# Shaping a minibinder against an ATP-dependent zinc protease

Our target comes from a Bacteroidota ATP-dependent zinc protease: MNRKRILIGRKDIADFPELGLNEIEVKVDSGAYTSSFHCASINKHMEGEQEVIRCIFLDPDHPQYHEKEFCFDHFNIRKVKSSNGIVEERFSIFTKIEIFDETFTVELTLTERADMKHPVLLGRKFTSKKFLIDTSRKNLSFNKKIIQVEI

Our starting minibinder has 93 residues: RVRIEGVVISLENDDDGDAEIVVENLENLSPSRRKRFRKFIKKVRKILKKMQRNPEEYPYVVFKVKYKDKRFDLDFYWDDKYGTYDVYSEELN

Predicted complex (target, then binder):
């Protein structure tokens, strides 16, 4: 019943249907455990007695940047260690990613790092047991060509 | 390997490294069904030739094949290091 692992390169293009974001640059980051998504802003608010996270995805320079503010009432707080050993806390959400003609659930920490060329980094939590990573390849999902054949 | 009504379909690379479809036991089929499988093989081989002439346009190709209720995929990944396609087949049901 379980399928073989999917071959994924060092980077690709994916869709986030619940966020209304299509053809978003993603990079496989084997040095990270939890995946991340770059946001222009991230704020925690109280709406009534409910804590919510409001964020705007991407940077203003991104072609798909829109000023739509997303509101999440289900979120986690994750401790994330940077390459220099400093631990910070980030909010995270669960959403859907479409890649290789499949839909997967992904946990994304939200981050305001404006210098990222790939707004999404896919960590080991997402890639383990689903993908075989070949860093010599790229854009396998985006460049995938399907030929339908009936015998 | 994919198995359909006694026919065995597999992928390999030939002596020149080119991707090829290999089909065995066609004699197990009626003449009309055998003709259908040969038409399928010819179509795949024609597309493989096109792919191998222009691999930059075809870094990853999947043939999604249907026969009656049977579904299987033939996967081809271009490997720049060797100048050949890595080949895989997968039965979906």
């Amino acid at each position: 019943m379980n399928r073989k692992r999917i071959l994924i390169g060092r980077k690709d293009i994916a869709d986030f249907p619940e966020l209304g974001l299509n053809e978003i640059e993603v990079k496989v980051d084997s040095g990270a455990y939890t995946s991340s998504f770059h946001c222009a802003s991230i704020n925690k608010h109280m709406e009534g007695e409910q804590e919510v996270i409001r964020c705007i995805f991407l940077d203003p320079d991104h072609p798909q940047y829109h000023e739509k503010e997303f509101c999440f009432d289900h979120f986690n707080i994750r401790k994330v260690k940077s390459s220099n050993g400093i631990v910070e806390e980030r909010f995270s959400i669960f959403t859907k990613i479409e890649i290789f003609d499949e839909t997967f659930t992904v946990e994304l920490t939200l981050t305001e790092r404006a210098d990222m060329k790939h707004p999404v980094l896919l960590g080991r939590k997402f890639t383990s047991k689903k993908f075989l990573i070949d860093t010599s390849r790229k854009n396998l999902s985006f460049n995938k060509k399907i030929i339908q054949v009936e015998i | 390997r994919v198995r359909i009504e006694g026919v065995v379909i597999s992928l390999e690379n030939d002596d020149d490294g080119d991707a090829e479809i290999v089909v065995e036991n066609l004699e197990n089929l009626s003449p009309s069904r055998r003709k259908r499988f040969r038409k399928f093989i010819k179509k795949v081989r024609k597309i493989l030739k096109k792919m191998q002439r222009n691999p930059e346009e075809y870094p990853y190709v999947v043939f999604k094949v249907k026969y009656k209720d049977k579904r299987f995929d033939l996967d081809f990944y271009w490997d720049d290091k060797y100048g050949t396609y890595d080949v895989y087949s997968e039965e979906l049901n």

The site centres on the target's last strand, Lys144 to Glu150. The binder's fourth strand pairs with it, while its helix covers the target's Ile147, Val149 and terminal Ile151. Its fifth and sixth strands reach the target loop around Arg137. Residues numbered 100 and above always belong to the target, and every replacement is in the binder.

All structures and binding outcomes here are computed, not measured. Each candidate is built on the current lead and compared with it.

## Candidate 1

If we make Pro59→Ala and Lys81→Tyr, the binder is predicted to bind much more strongly. Proline lacks a backbone NH; alanine has one, and this loop position now hydrogen-bonds to Asn143's backbone and touches Leu140. The binder's Tyr60 also pairs with Asn143, while Tyr81 only grazes Ser136. Extended backbone pairing is a plausible explanation, though neither replacement is tested alone. This becomes the current lead.

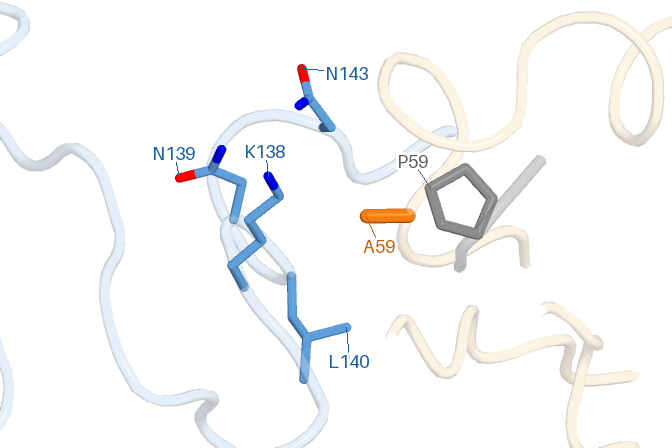
Pro59→Ala near the target's Leu140 and Asn143, with the old side chain gray, the new one orange and target residues blue. Here and below, any dashes link polar atoms that lie close in one sampled model; a bond that most other predictions lack is treated as absent in the text.

## Candidate 2

For Phe40→Arg with Glu90→Asp, the predicted consequence is a large loss. On the helix, phenylalanine covers Val149 and Ile151; arginine leaves Val149 for Glu150, bringing charge to a greasy patch. In the sixth strand, the shorter Asp90 loses the salt bridge to the target's Lys4. We keep the lead.

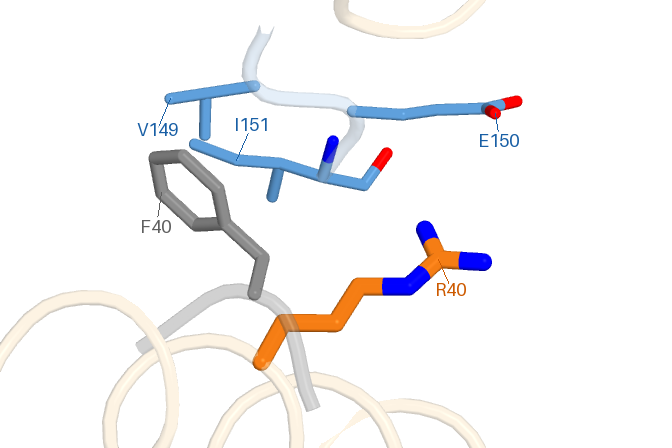
Phe40→Arg beside the target's Val149, Glu150 and Ile151.

## Candidate 3

With Asp15→Ser, Lys64→Glu and Tyr82→Glu, the predicted binding outlook is positive. Strand position 64 keeps its backbone pairing, and glutamate hydrogen-bonds to Gln148, which lysine only rested against. Loop positions 15 and 82 make no lasting target contact, although neighbouring Tyr81 gains a hydrogen bond to Thr135's backbone. All three replacements enter the current lead.

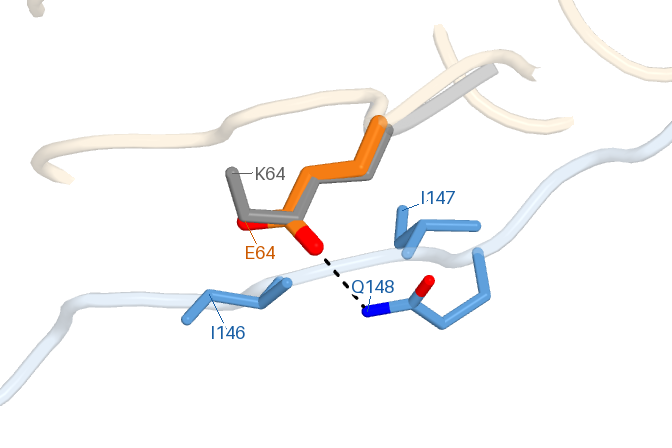
Lys64→Glu beside the target's Ile146, Ile147 and Gln148.

## Candidate 4

With Lys43→Arg, Asp79→Glu and Asp80→Asn, the binder is predicted to grip far worse. No reliable bound arrangement emerges. In the lead, Lys43 lies against Val149, Asp79 skims Ser136 and Arg137, and loop residue Asp80 forms salt bridges with the target's Arg10 and Lys138. Removing that charge may be the costly step. The lead stands.

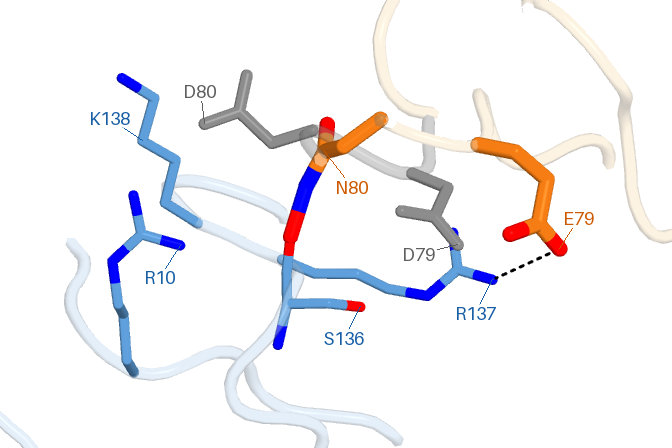
Asp80→Asn and Asp79→Glu near the target's Arg10, Ser136, Arg137 and Lys138.

## Candidate 5

Given Tyr58→Phe and Tyr77→Asp, the prediction is that the binder binds much worse. Position 58 still leans on Lys145. In the fifth strand, Asp77 gains a salt bridge with Arg137 but gives up tyrosine's contact with the target's Leu7. The charge pair apparently cannot replace the ring's nonpolar cover, so we move on without either.

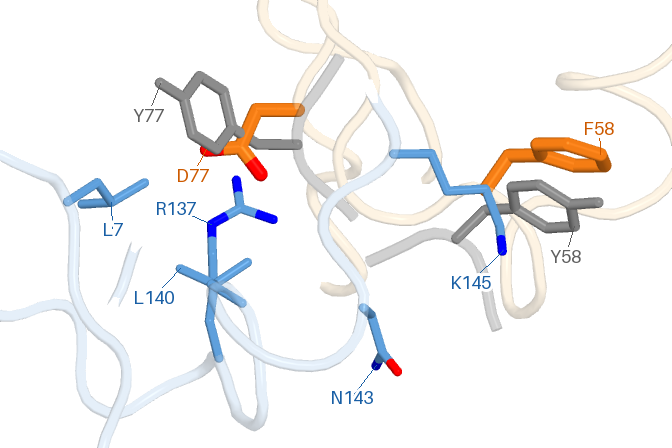
Tyr77→Asp and Tyr58→Phe with the target's Leu7, Arg137, Leu140 and Lys145.

## Candidate 6

If we make Phe40→Leu, Ala59→Leu and Val62→Ser, binding is expected to weaken greatly. Leu40 and Ser62 retain their predecessors' contacts, though serine favors strands less than valine does. Leu59 loses both the Leu140 contact and the backbone bond to Asn143, suggesting that this corner has little room. The lead is unchanged.

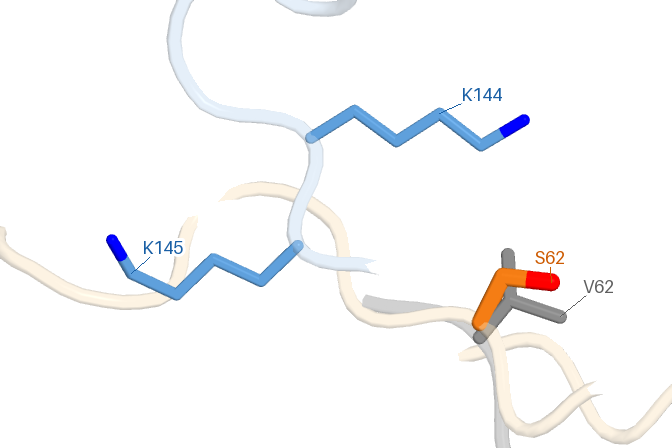
Val62→Ser opposite the target's Lys144 and Lys145.

## Candidate 7

For Glu57→Lys, Tyr60→Thr and Val65→Leu, the computed consequence is essentially no difference. Loop position 57 loses its backbone bond to Lys145. In the strand, Thr60 preserves the pairing and hydrogen-bonds to Leu140's backbone, while position 65 shifts from Ile151 to Val149. These trades may balance out, and we keep the lead.

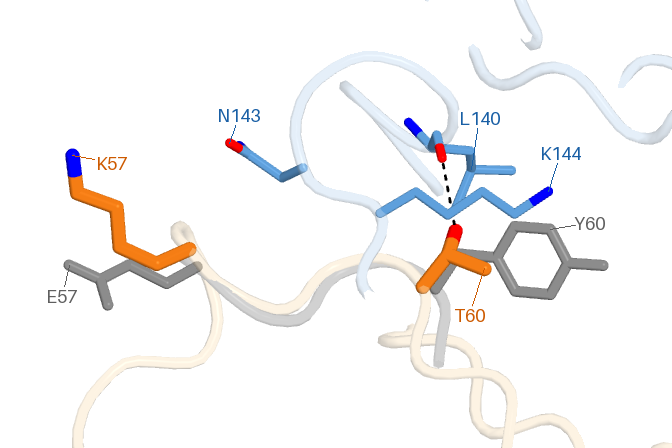
Tyr60→Thr and Glu57→Lys near the target's Leu140, Asn143 and Lys144.

## Candidate 8

With Ile47→Val, Phe72→Thr and Asp80→Tyr, the predicted outlook is strongly negative. The complex has no dependable placement. The replacements shrink the side chains that met Ile147 and Ile151, and again remove Asp80's charge. We cannot separate these effects, and none goes forward.

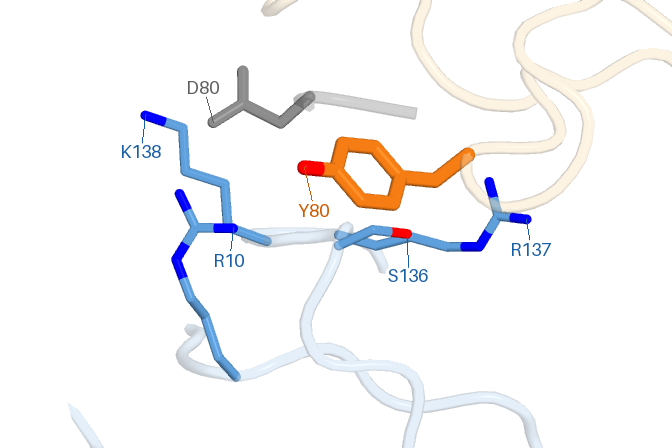
Asp80→Tyr, laid onto the earlier design's pose, near the target's Arg10, Ser136 and Lys138.

## Candidate 9

With Tyr81→Asn and Asp86→Ser, the modelled grip is far worse. Here too the binder finds no convincing position. In the lead, Tyr81 lies along Thr135 and Ser136, and Asp86, in the sixth strand, forms a salt bridge with Arg137. Losing bulk and charge together may unseat this end. The lead holds.

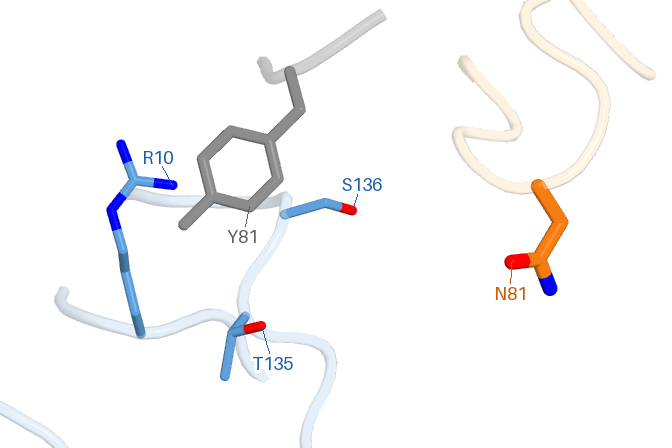
Tyr81→Asn, laid onto the earlier design's pose, near the target's Arg10, Thr135 and Ser136.

## Candidate 10

Given Phe37→Tyr and Glu56→Leu, we expect the binder to bind much worse. Tyr37 still meets Ile151, and Leu56 keeps the backbone bond to Asn143, but the binder's Arg36 loses a hydrogen bond to Ile151 and its Tyr67 slips off that residue. Removing an acid near Lys138 could also matter, though the contacts do not settle the cause. We discard both.

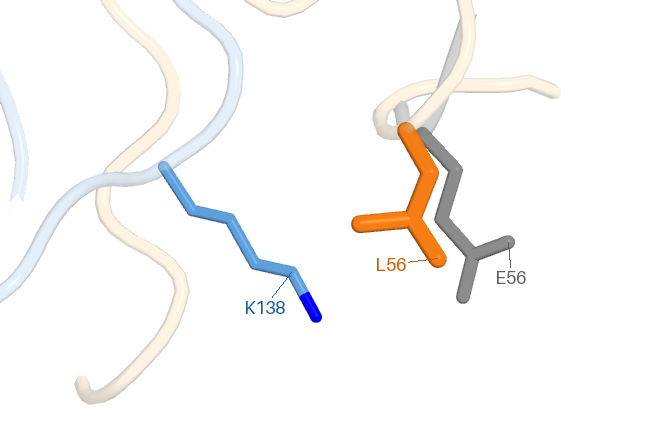
Glu56→Leu near the target's Lys138.

## Candidate 11

If we make Phe37→Ile and Tyr81→Leu, the binder is predicted to bind about as strongly. Ile37 maintains the helix's contact with Ile151. Leu81 lets go of Thr135 but still touches Ser136. A sizeable nonpolar side chain seems sufficient at both positions. The lead stays.

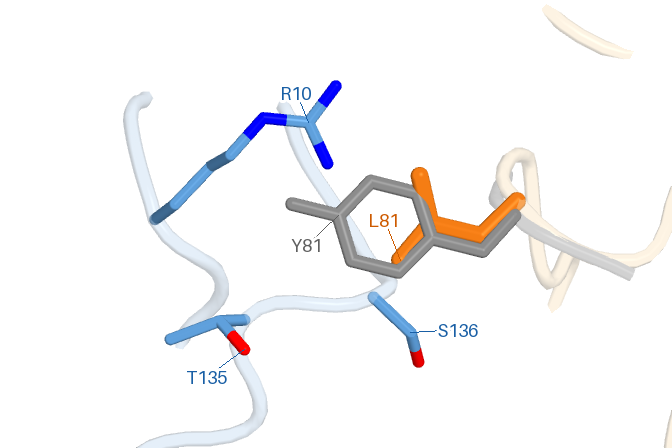
Tyr81→Leu near the target's Arg10, Thr135 and Ser136.

## Candidate 12

For Val62→Lys, Asp79→Thr and Glu90→Gln, the predicted consequence is a large loss. No trustworthy complex forms. Val62 pairs with the backbone of Lys145 and Ile147, so lysine there could face repulsion from Lys144 and Lys145. Gln90 also lacks the charge that engaged the target's Lys4. Nothing carries forward.

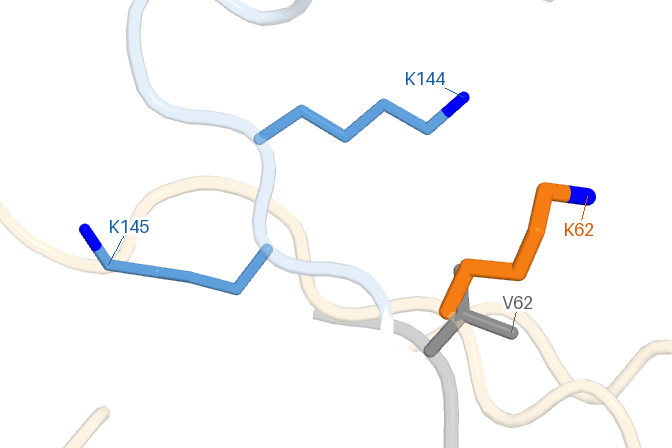
Val62→Lys opposite the target's Lys144 and Lys145.

## Candidate 13

With Ile47→Lys, Ala59→Pro and Glu64→Ile, the computed outlook is sharply negative. Lys47 still reaches Ile147, but brings charge to a hydrophobic contact. Proline's return removes the backbone pairing with Asn143, and Ile64 cannot hydrogen-bond to Gln148's side chain. Each could contribute, and we retain the lead.

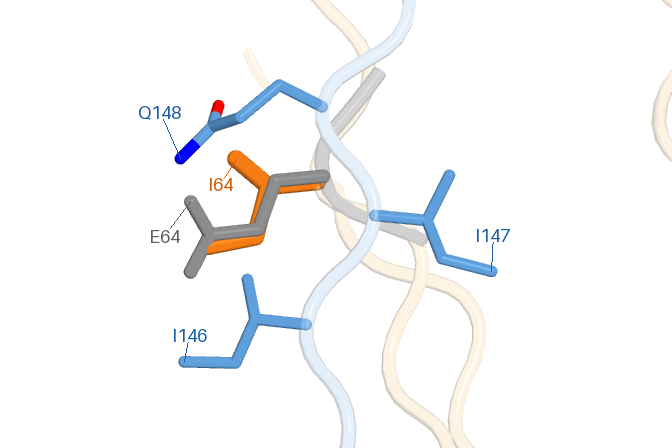
Glu64→Ile beside the target's Ile146, Ile147 and Gln148.

## Candidate 14

With Phe40→Trp and Phe63→Tyr, the binder is predicted to grip worse. Trp40 still covers Val149 and Ile151, and strand residue Tyr63 adds Val149 to its Ile147 contact. However, the binder's Lys43 and Phe72 lose touch with the target, perhaps because the larger side chains crowd the patch. The lead remains.

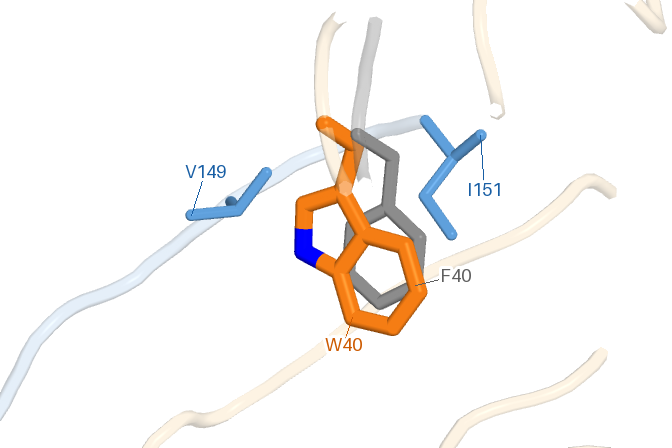
Phe40→Trp against the target's Val149 and Ile151.

## Candidate 15

Given Val65→Ala and Asp80→Ser, the binder is expected to bind far worse. Alanine leaves Ile151 and only brushes Val149. Ser80 hydrogen-bonds to the target's Arg10 and Ser136, but the salt bridges are gone, and neutral bonds may be a poor substitute in this basic patch. We keep neither.

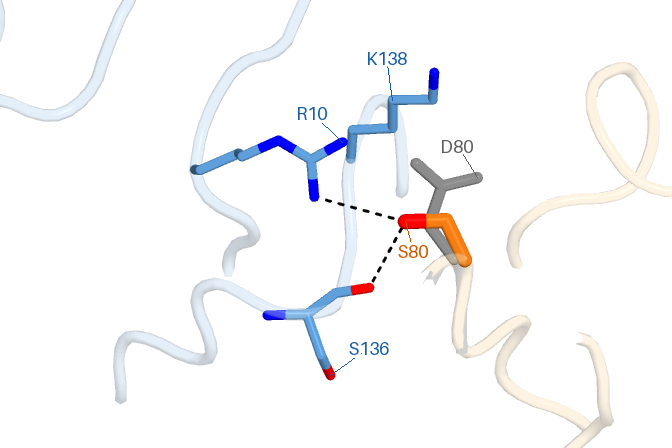
Asp80→Ser among the target's Arg10, Ser136 and Lys138.

## Candidate 16

If we make Ile47→His and Asp79→Ser, the binder is predicted to bind more strongly. His47 preserves the helix's contact with Ile147. Where aspartate only skimmed the target loop, Ser79 hydrogen-bonds to Ser136's backbone and side chain and nestles against Arg137. That closer fit may outweigh the losses, which include Asp80's salt bridge to Lys138 and Phe72's contact with Ile151. This becomes the current lead.

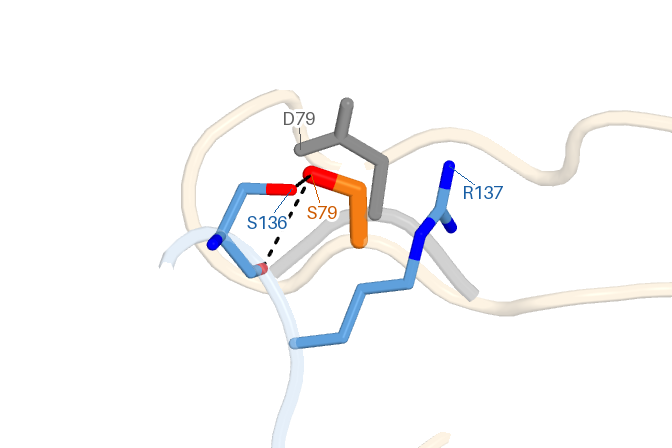
Asp79→Ser beside the target's Ser136 and Arg137.

## Candidate 17

For Glu20→Asp, Glu57→Lys and Asp73→Thr, the predicted consequence is a loss. Strand positions 20 and 73 make no lasting target contact, and position 57 hardly makes any. Ser79 loses its hold on Ser136 and Arg137, but the contacts do not reveal why. The lead stays.

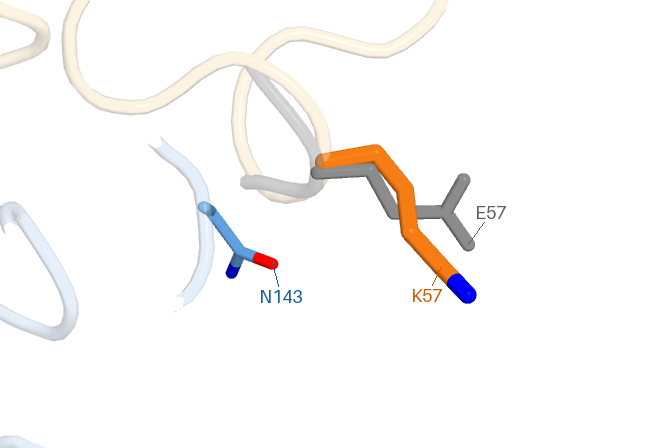
Glu57→Lys near the target's Asn143.

## What this target wants

The best design is candidate 16, predicted to bind far better than the start, with a confidently modelled interface: RVRIEGVVISLENDSDGDAEIVVENLENLSPSRRKRFRKFIKKVRKHLKKMQRNPEEYAYVVFEVKYKDKRFDLDFYWSDYEGTYDVYSEELN

It carries Asp15→Ser, Ile47→His, Pro59→Ala, Lys64→Glu, Asp79→Ser, Tyr81 in place of lysine, and Tyr82→Glu.

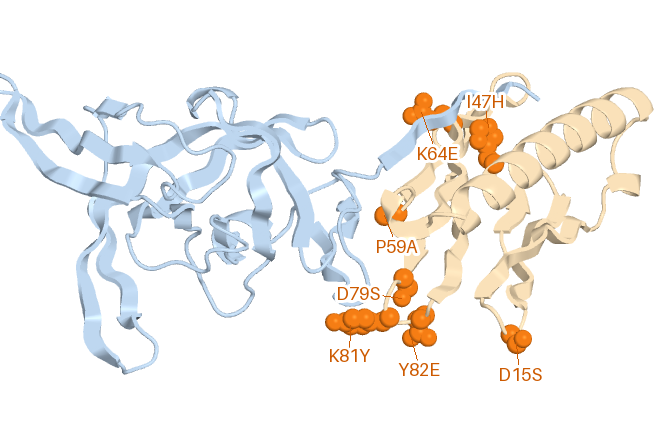
The final complex, with the target pale blue, the binder pale orange and side chains that differ from the start as orange spheres.

Because replacements always come in groups, preferences at single positions are inferences. The predictions favor backbone pairing from binder positions 59 to 66 along the target's Asn143 to Ile151, with small alanine at 59, valine at 62 and glutamate at 64 facing Gln148. Over Ile147, Val149 and Ile151, they favor well-fitted, mostly nonpolar cover: phenylalanine at 40 and 63, phenylalanine or isoleucine at 37, valine or leucine at 65, and histidine or isoleucine at 47.

Around the target's Arg137 loop, they favor tyrosine at binder position 77, serine at 79 and a bulky residue at 81. Acids at 56, 80, 86 and 90 meet the target's Lys138, Arg10, Arg137 and Lys4, respectively. The changes to avoid, by these predictions, are proline or bulk at 59, positive charge at 40, 47 or 62, and loss of those acids, especially Asp80.